A nanobody against a DUF3168 domain-containing protein

The starting design was a nanobody of 112 residues that lay sideways against its target, a DUF3168 domain-containing protein, using mainly its CDR2 loop and the neighbouring framework. All structures and outcomes described here come from computational prediction, and none has been confirmed by experiment.

The target sequence: MKDLSELEFSDLVYEKLENLYKNKPILSNPNTESKFPILELHTPLKSVNLTENGFPIRSTFQISITCWNEKQRQAMKMIDKVDKKLQELNFTRTNTSPAVYDPILQKYGITITFEVCYNSITTSFNLR

The starting nanobody: EVQLVESGGGLVQAGGSLRLSCVASGITISKTRMAWYRQPPGNERDWVATIFYSIILYADSVKGRFTVSRDNAKNTLYLQMNSLEPEDTATYYCWDNRNRIWGQGTLVTVSS

Predicted complex (target, then binder):
């Protein structure tokens, strides 16, 4: 039985994605020293759906990831790769933002959001 | 004091198999997030696999060929490596995420 924290969840997502591109994922906005393509992992959200004696037994995790690349079409292709990796953990993509151009970085970012259910008893991620 | 000791490395021909062991002391591996990393000669340390309770993750480069497991009675983490390729040549490390502790590493050399 294990209640998974936001930090532990974030670390698992990082590890799942860390070898997807040459540049490792970042946890904060890229800057002019950043190398591309790169994934930006945002702070996850956790909603406790069911407790027993104050202990969470079912939770929903949500995490957003920004795919940064030179061109909009290249950033769009990153979505497919992230989808495939997180689908292996029963994650579902629930949102995709429009591409945003950052004029300081001269790069495009697309933010995608994933959701997954977590069972503290089986210590597993489940489809919704 | 937490200590991780890897063993089982060696020279093996391509297509061969090895099983690495990481014996832990000072922690309970069944409740600890454990990982295998590898460092190819002249390169950075790369993530290979993670095990945390029932959650098991593999890098794409090893998926289907490598299997991580634990023996809780021996407090030992294993990495079974099958269908080895020369690209798998590296020093392999186990990692204790809770304490941020590396083992000393065990060298695996895969000859063609």

Residues are numbered sequentially along each chain, without an antibody numbering scheme. The centre of the site was a target helix carrying the acidic Glu8, Asp11, Glu15 and Glu18 alongside the hydrophobic Leu12. The nanobody surrounded that leucine with Arg33 from CDR1 and Phe52, Ile55 and Leu57 from CDR2, while its Thr50 hydrogen-bonded to target Glu15. At the tip of CDR2, Tyr53 and Ser54 reached a target loop at Thr123. From the framework, Trp47 lay against target Glu15 and Glu18, and Asp60 and Lys63 formed salt bridges with target Lys85 and Glu88, respectively.

The first step put glycine in place of Tyr53, whose ring rested against target Lys2 and Thr123. Predicted affinity fell, and the starting design remained the running best. The variant had no reliable modelled pose, so its contacts could not be read. Glycine presumably gave up the packing of the ring and also made the loop tip more flexible.

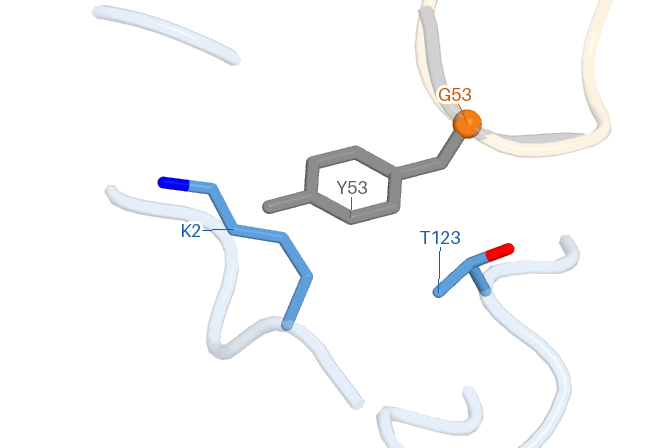
Glycine in place of Tyr53, laid onto the earlier pose near target Lys2 and Thr123, with the old side chain gray, the new residue orange and the target's residues blue. The close-ups each come from a single predicted structure, whose polar contacts are dashed; the discussion ignores those that don't recur across predictions.

Next came leucine in place of Ser54, a CDR2 residue that hydrogen-bonded to target Thr123 through both its backbone and its side chain. The mutation was predicted to be harmful and was dropped. The variant could not be placed with confidence, but leucine has no hydroxyl, and a likely cost was the exchange of a hydrogen bond for nonpolar bulk beside a polar loop.

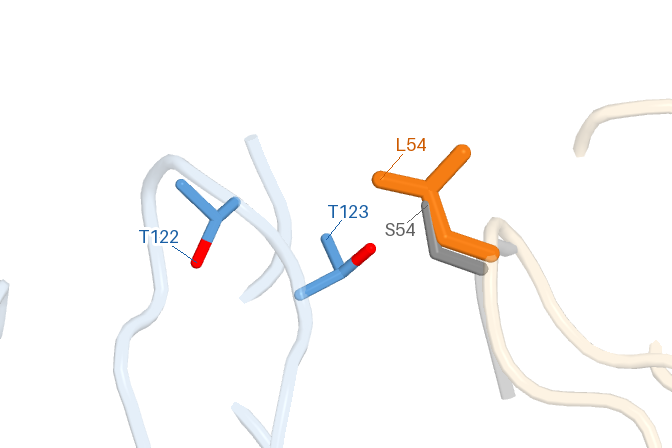
Leucine in place of Ser54, overlaid on the earlier pose beside target Thr122 and Thr123.

The third step combined threonine in place of Ser54, the partner of target Thr123, with lysine in place of Arg100, a CDR3 residue with no consistent target contact. The pair was predicted to be harmless but brought no clear gain, so the running best stayed as it was. Thr54 kept the bonds to Thr123 and added hydrogen bonds to the backbone of target Thr122 and Thr123, while Lys100 found no stable partner. Threonine appeared to fit, although the extra bonds did not translate into an advantage for this pair.

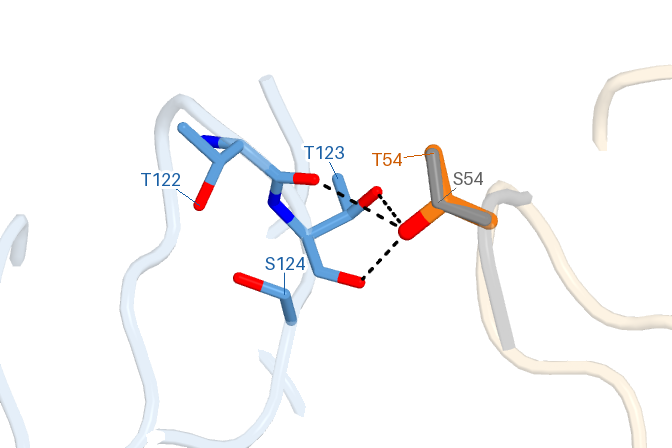
Threonine in place of Ser54, with target Thr122, Thr123 and Ser124.

Threonine in place of Ser54 was then tried together with methionine in place of Arg33. The arginine had formed salt bridges with target Asp11 and Glu15, hydrogen-bonded to the Asp11 backbone and leaned on Asp11 and Leu12. Predicted affinity rose sharply, and both mutations entered the running best. Met33 lay against target Glu8, Asp11 and Leu12, and Thr54 again bonded to the backbone of Thr122 and Thr123. In the nanobody framework, Tyr37 gained a hydrogen bond and packing with target Glu18, and Trp47 gained packing with target Asn19. A flexible nonpolar side chain may suit the surroundings of Leu12 better than a charge that must shed water, though this step alone could not separate the two mutations.

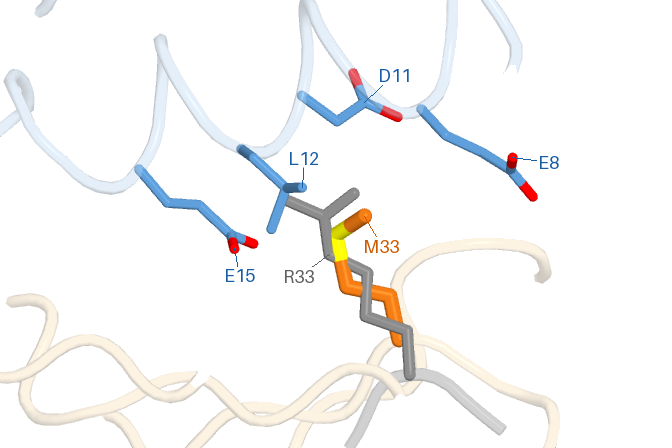
Methionine in place of Arg33, with target Glu8, Asp11, Leu12 and Glu15.

On this new background came phenylalanine in place of Tyr53, which still touched target Lys2 and Thr123. The mutation was predicted to be very damaging and was not kept. No trustworthy pose emerged. Only the hydroxyl had been removed, and the tyrosine had shown no hydrogen bond to the target, so the contacts do not explain the size of the loss.

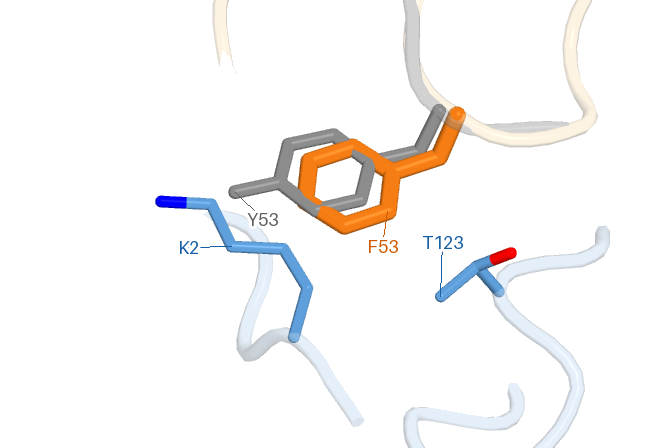
Phenylalanine in place of Tyr53, with target Lys2 and Thr123.

The following step put glutamine in place of Thr54 and tyrosine in place of Asn97. The threonine had bonded to target Thr122 and Thr123, and the asparagine, in CDR3, had hydrogen-bonded to target Glu15. Predicted affinity fell steeply, and neither mutation was carried forward. The binding geometry was left uncertain. Glutamine may have been too long for the short bonds to the loop, or tyrosine too bulky beside the helix, and either or both could have been responsible.

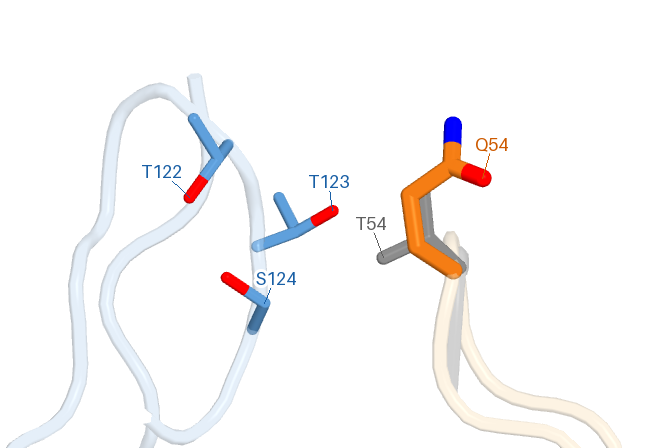
Glutamine in place of Thr54, with target Thr122, Thr123 and Ser124.

Another pair followed, glycine in place of Met33 and tyrosine in place of Phe52. Met33 had covered target Glu8, Asp11 and Leu12, and Phe52 had sat among target Lys2, Leu4, Glu8 and Leu12. Together the mutations were predicted to be severely harmful, and the running best stood. There was no dependable pose to inspect. Both plausibly disturbed the same nonpolar cluster, one by removing a side chain and the other by bringing a hydroxyl near the leucines, but their shares are unknown.

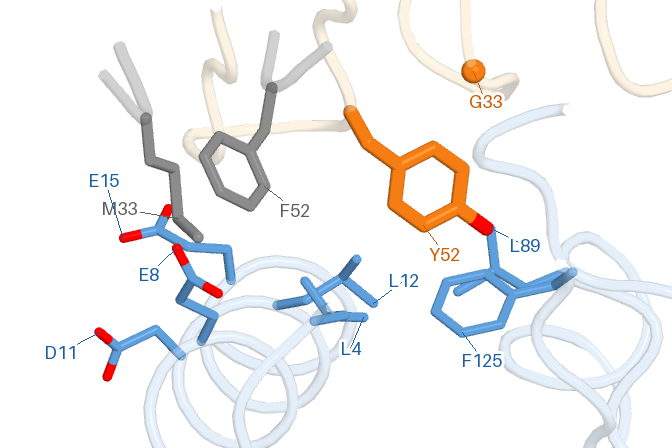
Tyrosine in place of Phe52 and glycine in place of Met33, with target residues including Leu4, Glu8, Asp11 and Leu12.

Position 52 was then changed alone, with tryptophan in place of Phe52 and its contacts around target Leu4 and Leu12. Predicted affinity fell a long way, so phenylalanine stayed. The variant did not settle into a convincing complex. Since tryptophan is also aromatic and largely nonpolar, the likely difficulty was shape, with a double ring entering a space suited to a single one.

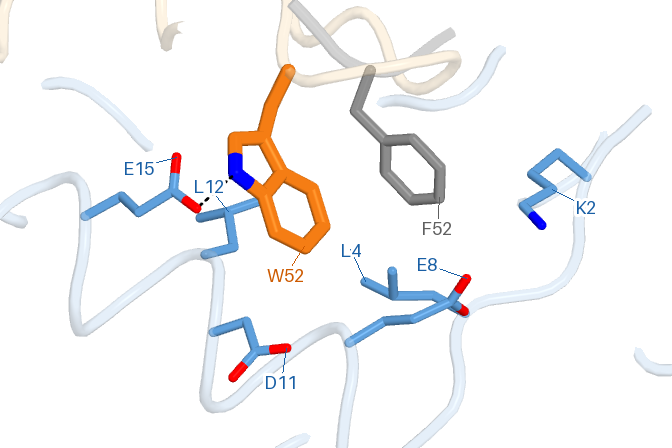
Tryptophan in place of Phe52, with target residues including Lys2, Leu4, Glu8 and Leu12.

The ninth step introduced leucine in place of Thr54, the hydrogen-bonding partner of the target loop, and histidine in place of Ala59, a CDR2 residue that only grazed target Asn19. The combination was predicted to be highly damaging and was discarded. Its placement on the target was unreliable. Leucine at 54 had already lowered predicted affinity on its own, which makes the lost hydroxyl a reasonable suspect, although the histidine may have contributed.

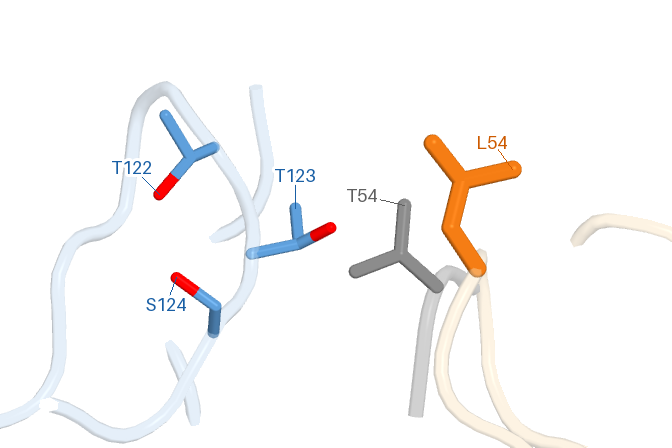
Leucine in place of Thr54, superimposed on the earlier pose with target Thr122, Thr123 and Ser124.

Then came arginine in place of Tyr53, exchanging the ring beside target Lys2 and Thr123 for a long, positively charged side chain. Predicted affinity fell heavily, and the tyrosine was retained. No pose was firm enough to interpret. Repulsion from Lys2 is conceivable, but it would not account for the losses with glycine and phenylalanine. Taken together, the three suggest that this position depended on the whole tyrosine, perhaps partly for the shape of the loop.

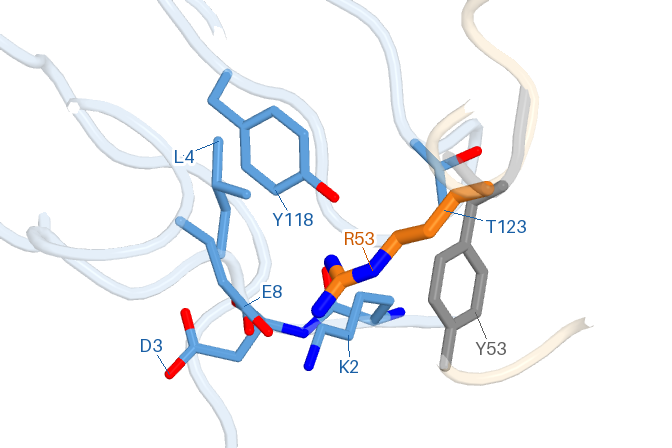
Arginine in place of Tyr53, laid onto the earlier pose near target Lys2, Asp3, Glu8, Tyr118 and Thr123.

The next mutation was methionine in place of Ala35, a CDR1 residue in only glancing contact with target Glu15. It was predicted to be strongly harmful and was left behind. With no reliable pose, the reason remains a guess: the alanine may have left room for Glu15 and the nanobody side chains around it, which a methionine would crowd.

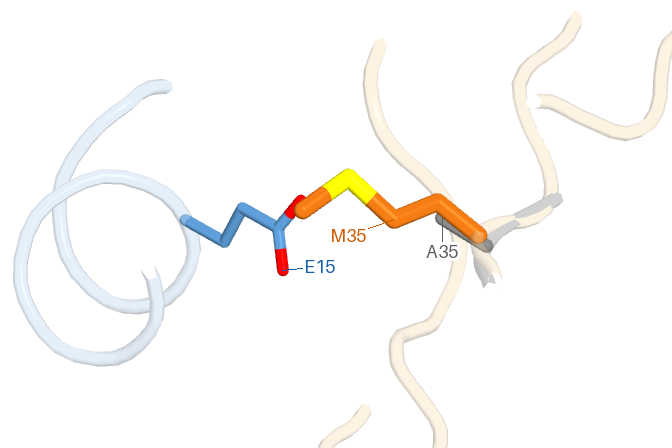
Methionine in place of Ala35, overlaid on the earlier pose beside target Glu15.

Alanine in place of Ile55 shortened a CDR2 side chain that had spanned target Leu12 and Phe125. Predicted affinity fell markedly, and the running best was unchanged. The complex could no longer be modelled with confidence. Isoleucine had joined a hydrophobic residue on the helix to one on a strand, and a methyl group was probably too small to cover either well.

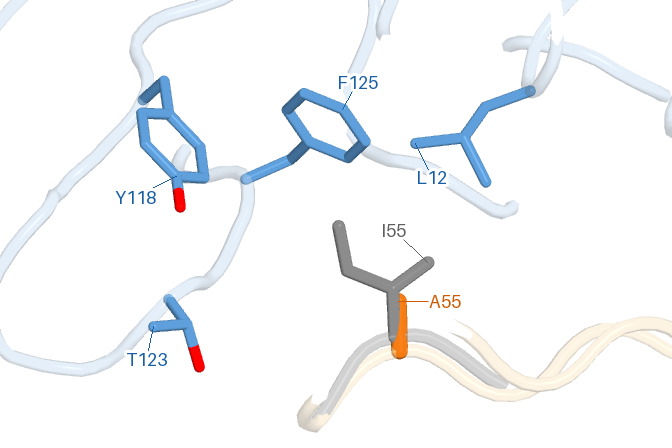
Alanine in place of Ile55, set on the earlier pose with target Leu12, Tyr118, Thr123 and Phe125.

The thirteenth step put arginine in place of Asn97, the CDR3 residue hydrogen-bonded to target Glu15. This was predicted to be highly advantageous, and Arg97 joined Met33 and Thr54 in the running best. The arginine lay along target Asp11 and Glu15 and formed a salt bridge with Glu15. Its length and charge seem well matched to this acidic face, and it gave Glu15 a positive partner again after the removal of Arg33.

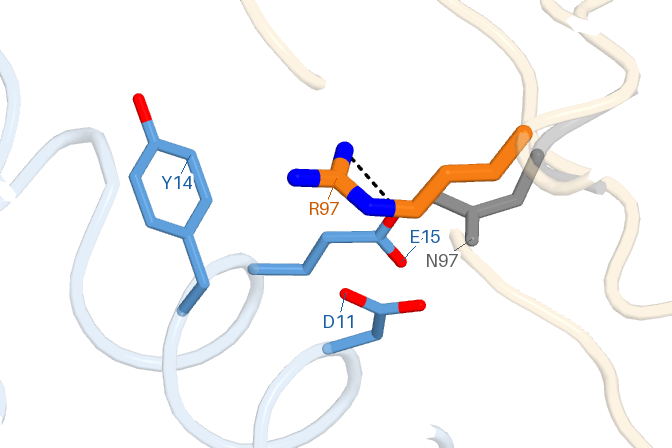
Arginine in place of Asn97, with target Asp11, Tyr14 and Glu15.

Next was asparagine in place of Thr50, a CDR2 residue that both touched target Glu15 and hydrogen-bonded to it. Predicted affinity fell sharply, and threonine was kept. The variant yielded no credible pose. Asparagine can also donate a hydrogen bond, so the loss suggests that the reach and compact, branched shape of threonine mattered as well as its polarity.

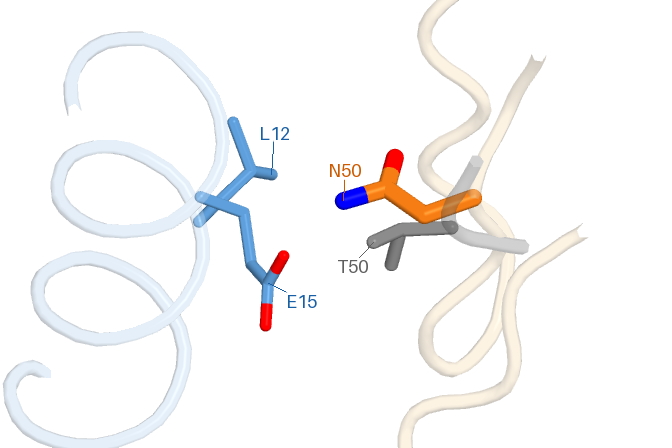
Asparagine in place of Thr50, with target Leu12 and Glu15.

Tyrosine in place of Arg97 then changed the residue lying on target Asp11 and salt-bridged to Glu15. The mutation was predicted to be very harmful, and arginine remained. The pose became uncertain, as it had in the earlier pair containing Tyr97. A rigid, neutral ring cannot form the salt bridge and probably fitted among the acidic side chains less easily than a flexible cation.

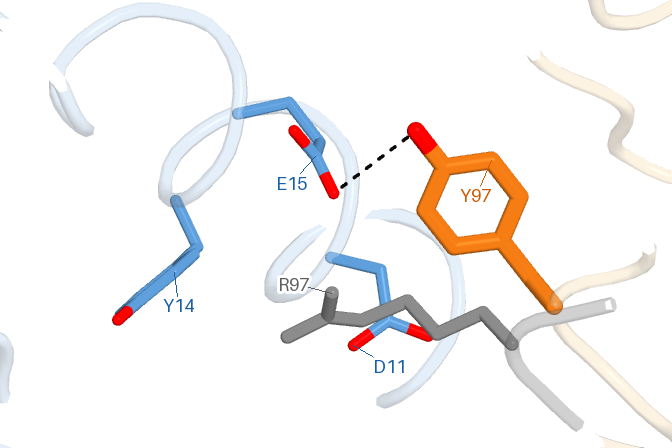
Tyrosine in place of Arg97, with target Asp11, Tyr14 and Glu15.

The run continued with methionine in place of Leu57, a CDR2 residue that in the running best contacted target Lys16 and Leu89. The mutation was predicted to be helpful and was carried forward. Met57 kept both contacts and also reached target Leu12 and Glu15, while the nanobody's Thr50 lost its packing against Glu15 but held its hydrogen bond. The longer, unbranched chain presumably followed the surface between Leu12 and Leu89 more closely.

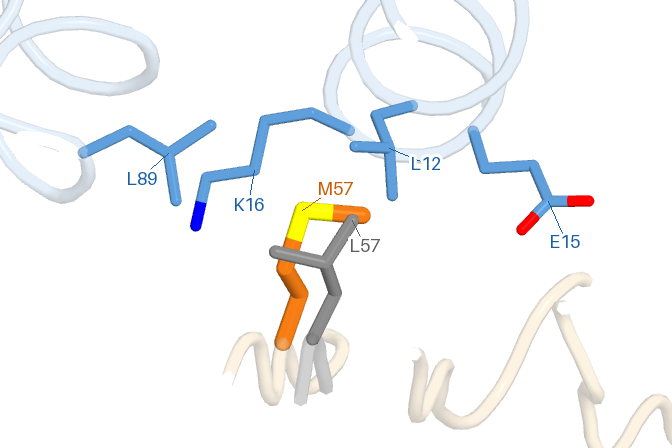
Methionine in place of Leu57, with target Leu12, Glu15, Lys16 and Leu89.

Arginine in place of Met33 restored the starting residue where methionine had been lying against target Glu8, Asp11 and Leu12. Predicted affinity fell greatly, and Met33 stayed. The arginine did regain its salt bridges with Asp11 and Glu15, touched Asp11 and Leu12, and hydrogen-bonded to the Glu8 backbone. This single mutation showed that methionine was preferred here despite those bonds, at least on this background. Burying a charge beside Leu12 may have cost more than the bridges returned, and the nanobody's Arg97 was already engaging the same acids.

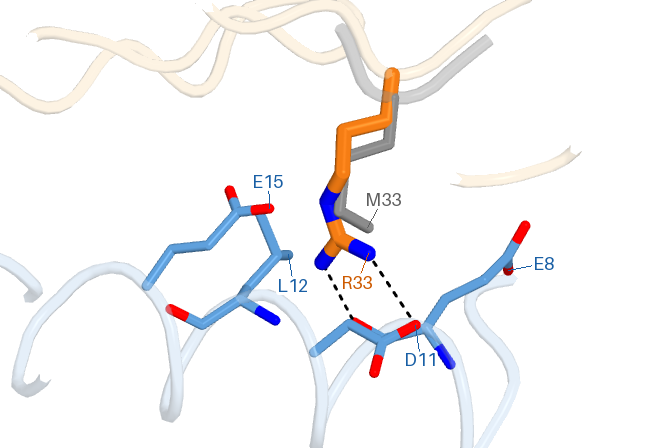
Arginine in place of Met33, with target Glu8, Asp11, Leu12 and Glu15.

The best design overall therefore carried methionine in place of Arg33, threonine in place of Ser54, methionine in place of Leu57 and arginine in place of Asn97. Its predicted affinity was far above that of the start, and its interface was modelled with confidence. In that complex Arg97 also touched target Tyr14 and formed salt bridges with both Glu15 and Glu18.

The final sequence: EVQLVESGGGLVQAGGSLRLSCVASGITISKTMMAWYRQPPGNERDWVATIFYTIIMYADSVKGRFTVSRDNAKNTLYLQMNSLEPEDTATYYCWDRRNRIWGQGTLVTVSS

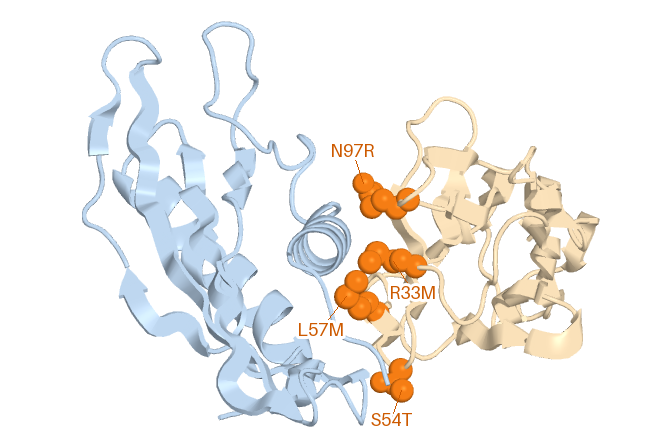
The whole final complex, with the target pale blue, the nanobody pale orange and the side chains that differ from the start as orange spheres.

For this target, the predictions favor a closely fitted nonpolar cover over Leu12, made of the binder's methionines at 33 and 57, phenylalanine at 52 and isoleucine at 55. They favor meeting the acidic helix with arginine at 97 and threonine at 50, supported by framework Tyr37 and Trp47, which were never varied. Against the target's Thr123 loop, they favor tyrosine at binder position 53 and a small hydroxyl side chain at 54, where threonine was not shown to outdo serine by itself. They argue against arginine at 33 despite its salt bridges, extra bulk at 35 or 52, asparagine at 50, leucine at 54, a trimmed side chain at 53 or 55, and tyrosine at 97.